Q: What is the target?

A: A PsbP C-terminal domain-containing protein from the CS clade. The site is a sheet face bordered by helices and an edge strand. All structures and outcomes here are model predictions, not experimental results.

Q: The target sequence is: MDRRRILLASGAALALGLSSAGSVRAEGAPGASFTQYADPQDSFTLKVPANWGFGEGELSGNASFSGASGGRRTLAWFPENVNPRDVNVTITITNVSVEFTKLGSFGTPFTFASNLVNSQDRSYMLRGPEWARRNEPVMVAKLLDAGEVSNKYFLEYTLQKVPDEPKRHLYTAVALGYNGTYNRLYSITAQSLEELKPQYEATLVAMVKSLSVPPTKF

The starting 67-residue minibinder is: MEEQIEEMEEEMKGNKDFQEFVRYLRREEEKNPSPKVQEFLFALLVVAYTTYFFTYGFDERFRFRRR

Backbone model:
Amino acid sequence: MDRRRILLASGAALALGLSSAGSVRAEGAPGASFTQYADPQDSFTLKVPANWGFGEGELSGNASFSGASGGRRTLAWFPENVNPRDVNVTITITNVSVEFTKLGSFGTPFTFASNLVNSQDRSYMLRGPEWARRNEPVMVAKLLDAGEVSNKYFLEYTLQKVPDEPKRHLYTAVALGYNGTYNRLYSITAQSLEELKPQYEATLVAMVKSLSVPPTKF
Amino acid sequence: MEEQIEEMEEEMKGNKDFQEFVRYLRREEEKNPSPKVQEFLFALLVVAYTTYFFTYGFDERFRFRRR
């Protein structure tokens, strides 16, 4: 069709212009507007989407744990109009012994990640007799990647309690940092249902990688 | 450290998968009761706690407070 030749020439010129203008830096990020959360108590920063919910966990009705300025804290962020179980970014911060000032104390990133994932995995039960499972769900965990990024151990893995529960995709990092008083372990996990991964993956990865903690002191 | 593990265990007492992870940790500590192994396993536990905070038996009374 002669229209195709003409359209391709015109479309190519227009497409080039549109393509240049359309270079959105879509490296898997949804283009969320990020703000920086700066935590005054534990001195970490994290880039978070501006419109996400935020909260800090607390123990209702239980005896409070206490380490002076070093008590265990849990903070979380989640998208609006989404069940927090389905998509969240959660940080736990707690004391470590004074001897732990380096991530190398956890072995290599791969060793740390492999132990974490393999300790949760029960897929061997699926190869055994069905009566041995007693119709209980079976946790299947699979490591996809592990490494060190910006002084954090980073891993990507999946969890699923088969057969009835949805698969979850997880991005986890650990870091050691100084909160102004104590060296602390900072544990961050971003997760989504696997079916929501295309929508949230770029945001979740960006958040985990943005975690910044002050260097440890010894 | 044992005090923190006991606190997390109590907080997550309704979470079967977390309780199984704590039992795993205690067995591994018994095999190799060195301070290095204890710190390594503790770090794994903290990651599991972080991961399971909202999932796999999250207790509603264990309140997530909005700001």

How do they meet?

A: The binder's third helix lies against the target's sheet and its F106, F112 and L116. Two other helices flank it, and a short strand pairs with the target's edge.

Q: True or false: binder mutations F to V at positions 21 and 53 boost affinity.

A: True, predicted affinity rises, and this candidate becomes the working design. V21 still packs against target S119 and Q120, while V53 only grazes target T74. Binder Y24 gains target N118, so less bulk may let neighbours settle closer, though neither mutation is isolated.

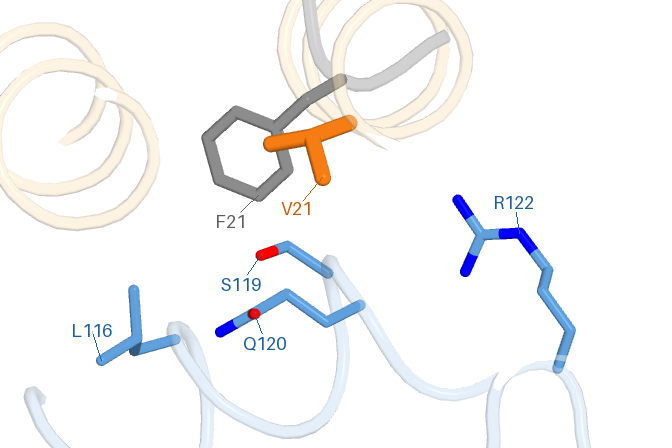
F to V at position 21 near target S119 and Q120, with the old side chain gray, the new orange and target residues blue. Each close-up shows one of several predicted models, with close polar atoms joined by dashes; the text goes by what most predictions agree on, which may be fewer bonds.

Q: Are Q to L at position 4, E to Q at 7 and E to M at 39 favourable?

A: They are predicted to be neutral, so the working design stays. A hydrogen bond to target T94 and a salt bridge to target R72 go. M39 trades bonds to target S97 for packing on V96 and F106, which may compensate.

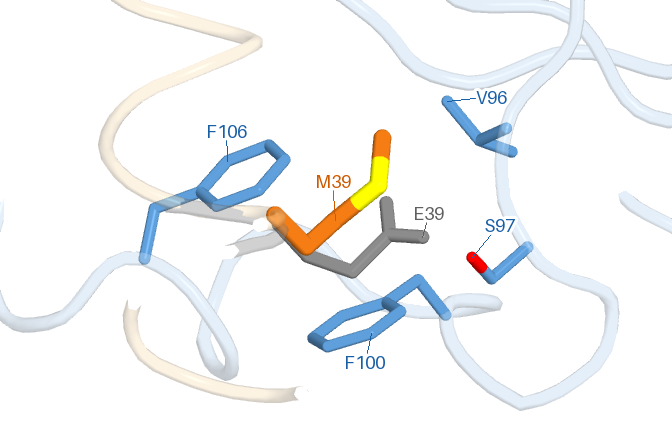
E to M at position 39, with target V96, S97, F100 and F106.

Q: Is the candidate with F to L at position 54, R to W at 65 and R to H at 67 an improvement?

A: No, it is modelled as on par and not kept. L54 loses most of the ring's packing. W65 swaps a salt bridge with target E56 for packing on target F54, and H67 reaches target A50 and N51, perhaps offsetting the losses.

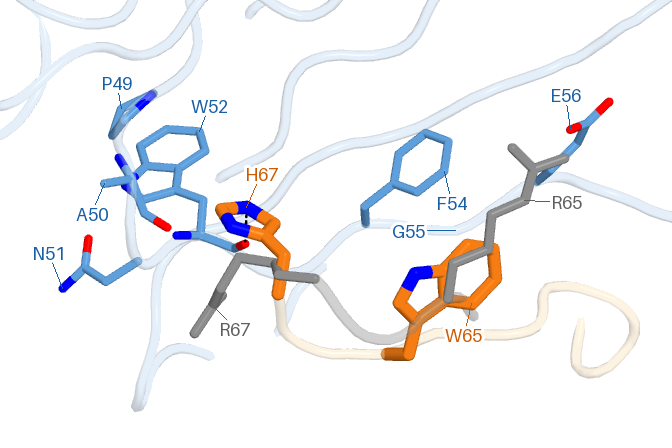
R to W at position 65 and R to H at 67, with target A50, N51, F54 and E56.

Q: Do K to R at position 16, Y to R at 52 and R to E at 63 help or hurt?

A: Neither, by prediction, and the working design stands. R16 and R52 preserve links to target E136 and Q120. E63 turns a salt bridge with target E58 into a meeting of like charges, but its backbone pairing survives and may matter more.

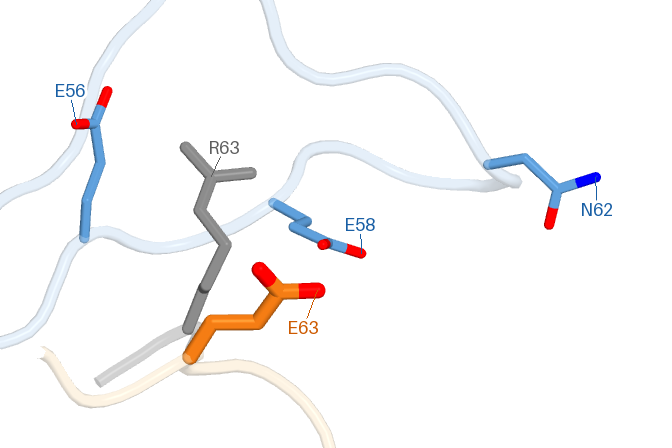
R to E at position 63, with target E56 and E58.

Q: Do L to K at position 44, D to S at 59 and R to Y at 66 do anything to binding?

A: Yes, they weaken predicted binding and are dropped. K44 brings charge against target F112 and L116, a hydrophobic patch likely to prefer leucine. S59 also loses a salt bridge to target R85, while Y66 adds packing on target F54 and F78.

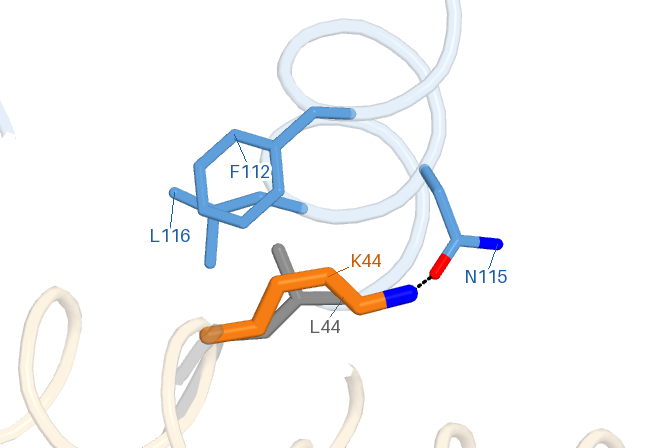
L to K at position 44, with target F112, N115 and L116.

Q: Do E to M at position 39, T to A at 51 and R to N at 67 undermine the working design?

A: No, the candidate keeps pace in the model without replacing it. M39 again trades hydrogen bonds for packing, and N67 merely brushes the target. A51 loses contact with target Y157 and L170 but retains its backbone bond to Q191, suggesting threonine is dispensable.

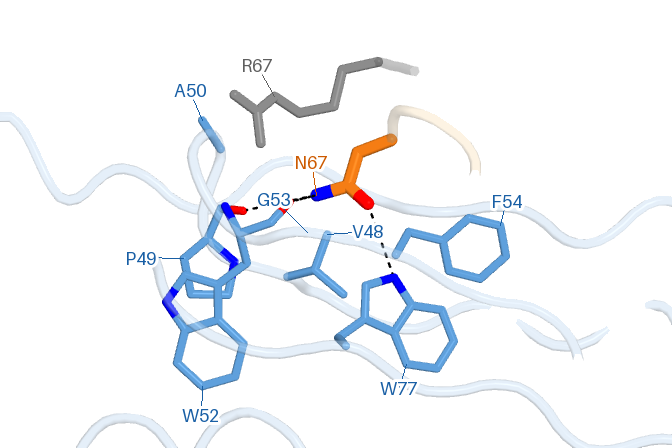
R to N at position 67, with target A50, W52 and F54.

Q: True or false: T to A at position 51, R to L at 61 and F to L at 64 boost affinity.

A: True, computed affinity rises, making this the working design. L61 gains a backbone bond to target E58, extending the strand pairing, and L64 still covers target F78. The alanine also appears in a neutral candidate, so the leucines may contribute, but none is isolated.

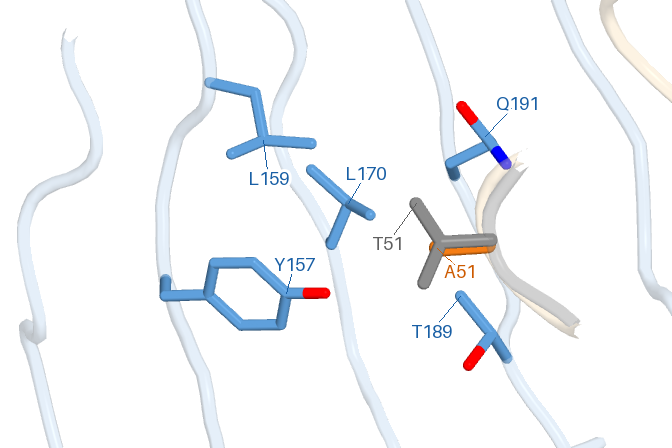
T to A at position 51, with target Y157, L170 and Q191.

Q: Are V to I at position 21, E to L at 39 and R to P at 67 favourable?

A: The prediction is neutral, so none is kept. I21 packs where valine does, and P67 meets target N51, W52 and E80. L39 removes a like charge near target E99 but loses the bond to S97, plausibly an even trade.

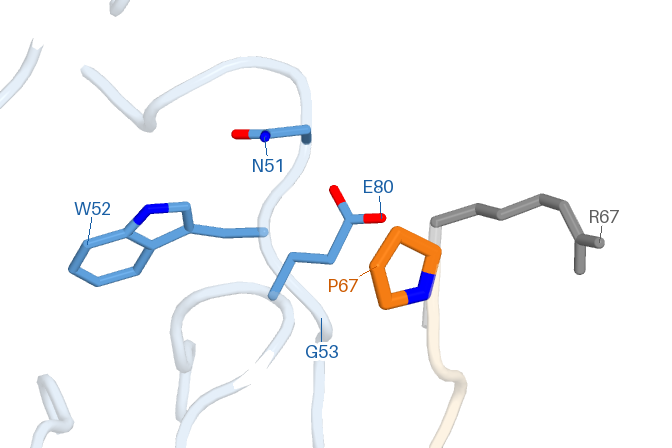
R to P at position 67, with target N51, W52 and E80.

Q: Do T to L at position 50, Y to V at 52 and R to H at 65 make an improvement?

A: No, they are a large predicted step backward and are discarded. The binder shifts. Leucine cannot make threonine's hydrogen bonds to target T92 and S187, and may crowd the sheet. V52 also loses its bond to target Q120 and H65 its strand pairing, so the cause may be shared.

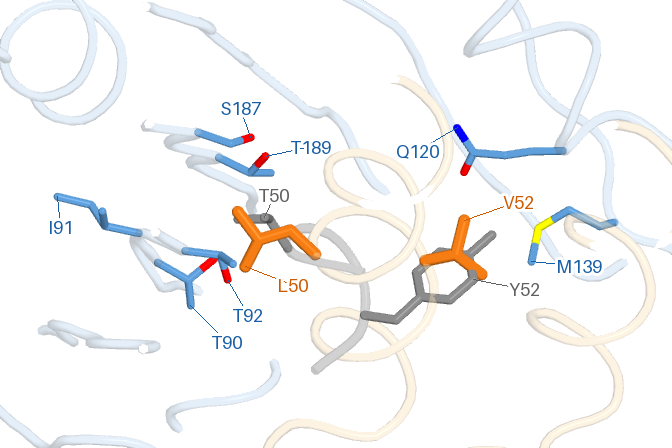
T to L at position 50 and Y to V at 52, with target T92, Q120 and S187.

Q: Do A to V at position 48, Y to F at 52 and R to N at 67 help or hurt?

A: Neither in the model, and the working design holds. F52 lacks the hydroxyl that bonds to target Q120, while V48 now packs there, possibly compensating. N67 hardly engages the target.

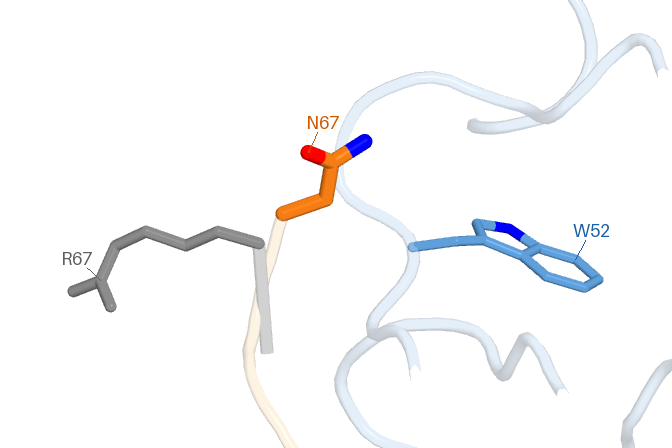
R to N at position 67, with target W52.

Q: Do A to V at position 48, Y to W at 56 and R to N at 67 affect binding at all?

A: Not really, predicted binding is level and they are set aside. V48 packs against target Q120 and the larger W56 against target R168, while N67 makes no lasting contact. The contacts don't explain why extra packing brings no gain.

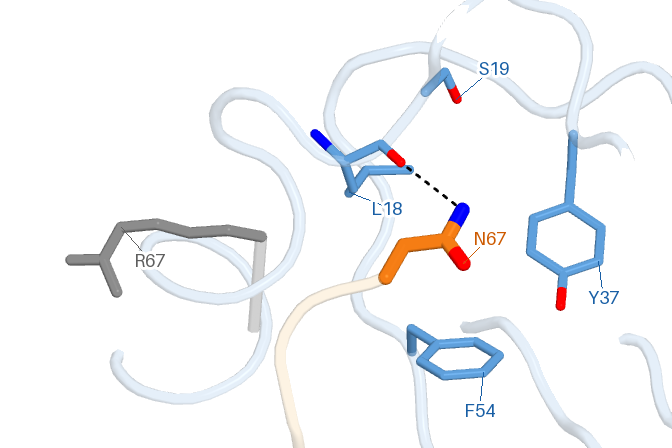
R to N at position 67, with the old binder laid onto the new pose and target Y37 and F54 drawn.

Q: Do E to P at position 20 and A to Q at 51 undermine the working design?

A: Yes, predicted binding falls, so both are dropped. P20 keeps the backbone bond to target R122, and Q51 adds bonds to target Q120 and Y157, yet binder Y49 and T55 lose bonds to target R72 and N88. Proline may strain its helix, or glutamine may displace its neighbours.

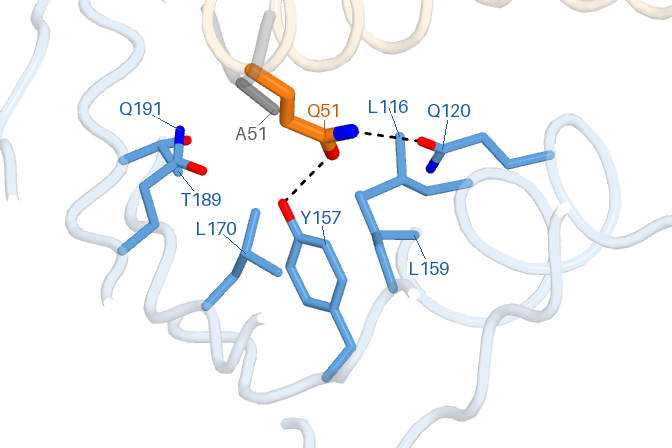
A to Q at position 51, with target Q120, Y157 and L170.

Q: True or false: E to M at position 39 and A to V at 48 boost affinity.

A: False, expected affinity stays level and the working design remains. M39 exchanges the bond to target S97 for packing on V96, and V48 meets target Q120. Both sites seem to tolerate added hydrophobicity without rewarding it.

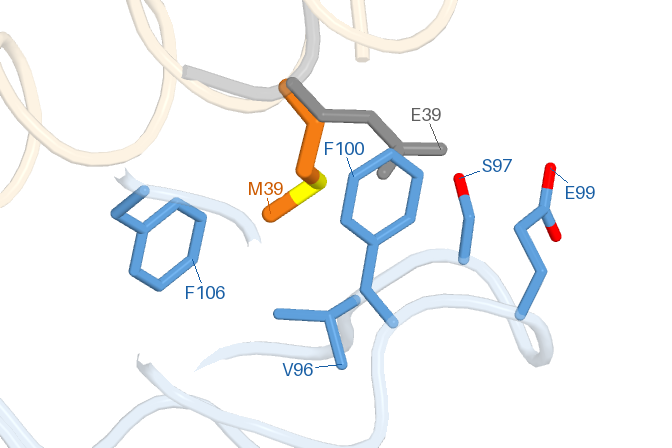
E to M at position 39, with target V96, S97, E99 and F100.

Q: Are M to D at position 8, E to D at 11 and Y to Q at 24 favourable?

A: No, they are predicted to be strongly unfavourable and are discarded. The candidate has no reliable placement, so its contacts are unknown. The original residues touch target R72, L59, N118 and S119. Shorter or less hydrophobic replacements may forfeit that support, and aspartates may destabilise the first helix.

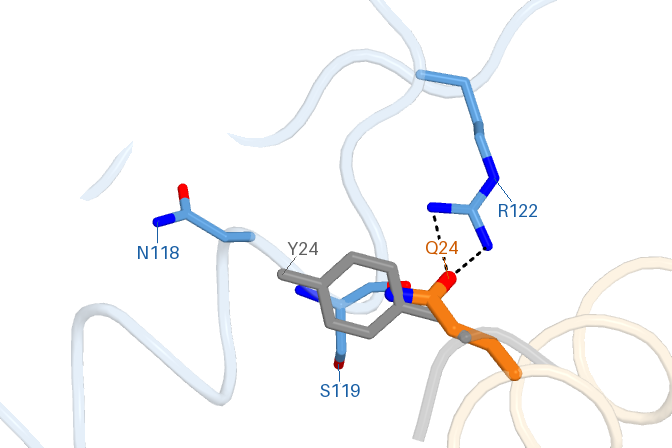
Y to Q at position 24, with target N118, S119 and R122.

Q: Do A to K at position 43, L to R at 61 and R to N at 65 improve on the working design?

A: No, they are computed to be on par and not adopted. K43 loses target F112 but bonds to S105 and the F100 backbone, which may accommodate its charge. R61 and N65 keep their backbone bonds, so that pairing needs neither original side chain.

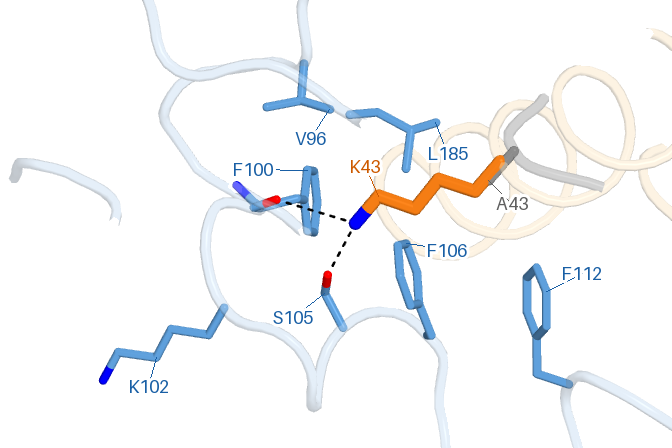
A to K at position 43, with target F100, S105, F106 and F112.

Q: Do E to L at position 20, Y to M at 49 and R to K at 67 help or hurt?

A: They hurt predicted binding and are left behind. L20 loses the backbone bond to target R122, and K67 finds no stable partner. M49 gains target L59 but loses tyrosine's bond to R72 and packing on T92. Either lost bond could contribute.

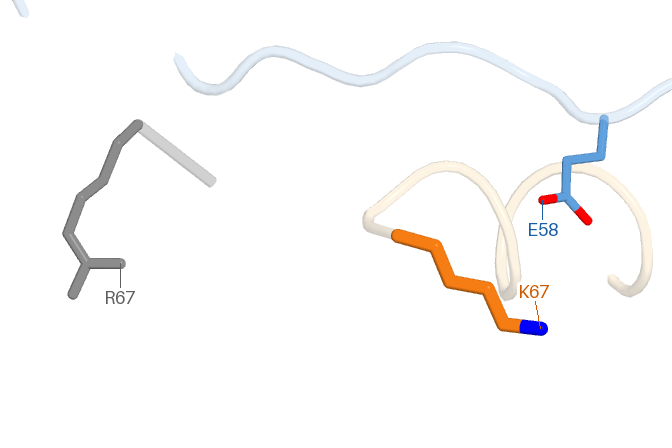
R to K at position 67, with the old binder laid onto the new pose and target E58 drawn.

Q: Do D to P at position 17, L to Y at 44 and R to I at 63 change binding?

A: Yes, modelled binding weakens, so they are dropped. P17 loses the salt bridge to target K161, and I63 the backbone bond to target E56. Y44 keeps leucine's partners, but binder F40 loses target F112 and N115, suggesting crowding.

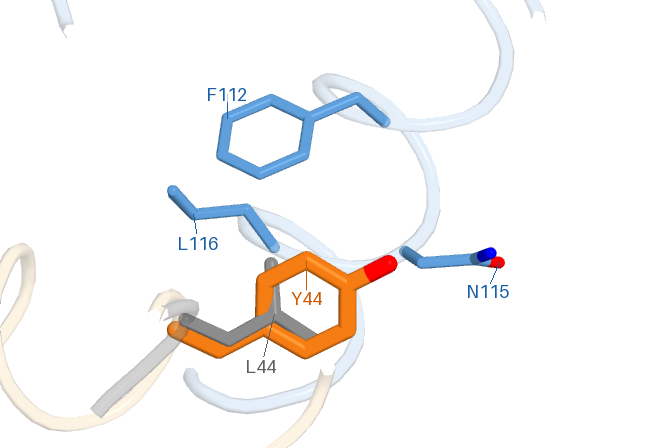
L to Y at position 44, with target F112, N115 and L116.

Q: Do A to V at position 48 and Y to F at 52 undermine the working design?

A: No, they keep pace by prediction and are not kept. Packing from V48 again replaces tyrosine's hydrogen bond at target Q120, apparently an even exchange.

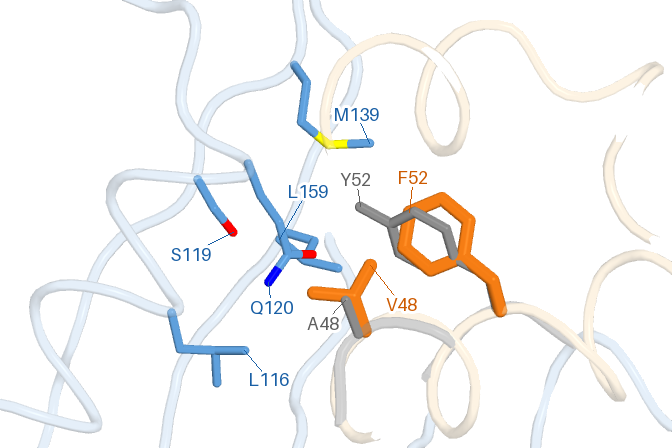
A to V at position 48 and Y to F at 52, with target Q120, M139 and L159.

Q: Which design is best overall?

A: The working design, with F to V at positions 21 and 53, T to A at 51, R to L at 61 and F to L at 64. It is predicted to bind better than the start, with a confidently modelled interface.

Its sequence is: MEEQIEEMEEEMKGNKDFQEVVRYLRREEEKNPSPKVQEFLFALLVVAYTAYVFTYGFDELFRLRRR

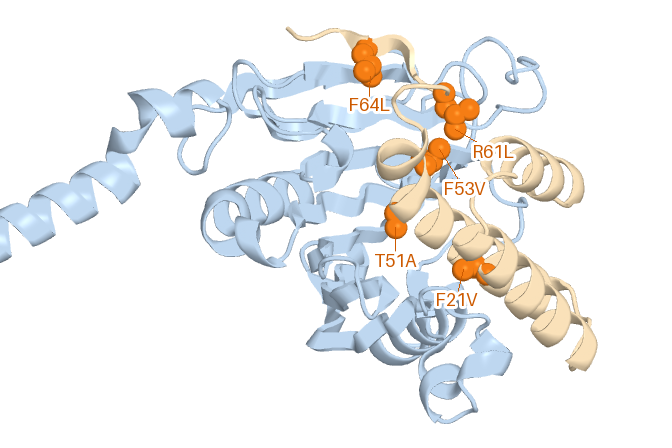
The final complex, with the target pale blue, the binder pale orange and side chains that differ from the start as orange spheres.

Q: What does this target want from a binder?

A: The predictions favor hydrophobic binder residues F40, L44 and V47 against target F112 and its neighbours, with T50 hydrogen bonding to target T92 and S187. Around these, they favor keeping binder M8, E11 and Y49 at target R72, D17 at target K161 and Y24 at target S119. Modest side chains suit binder positions 21, 51 and 53, and positions 61, 63 and 65 should keep their backbone pairing. Positions 39, 48 and 67 are permissive.

They disfavor candidates with charge or bulk at binder position 44, leucine at 50, proline in the second helix, or aspartates at 8 and 11 with glutamine at 24. These mutations all come in groups, so individual blame remains an inference.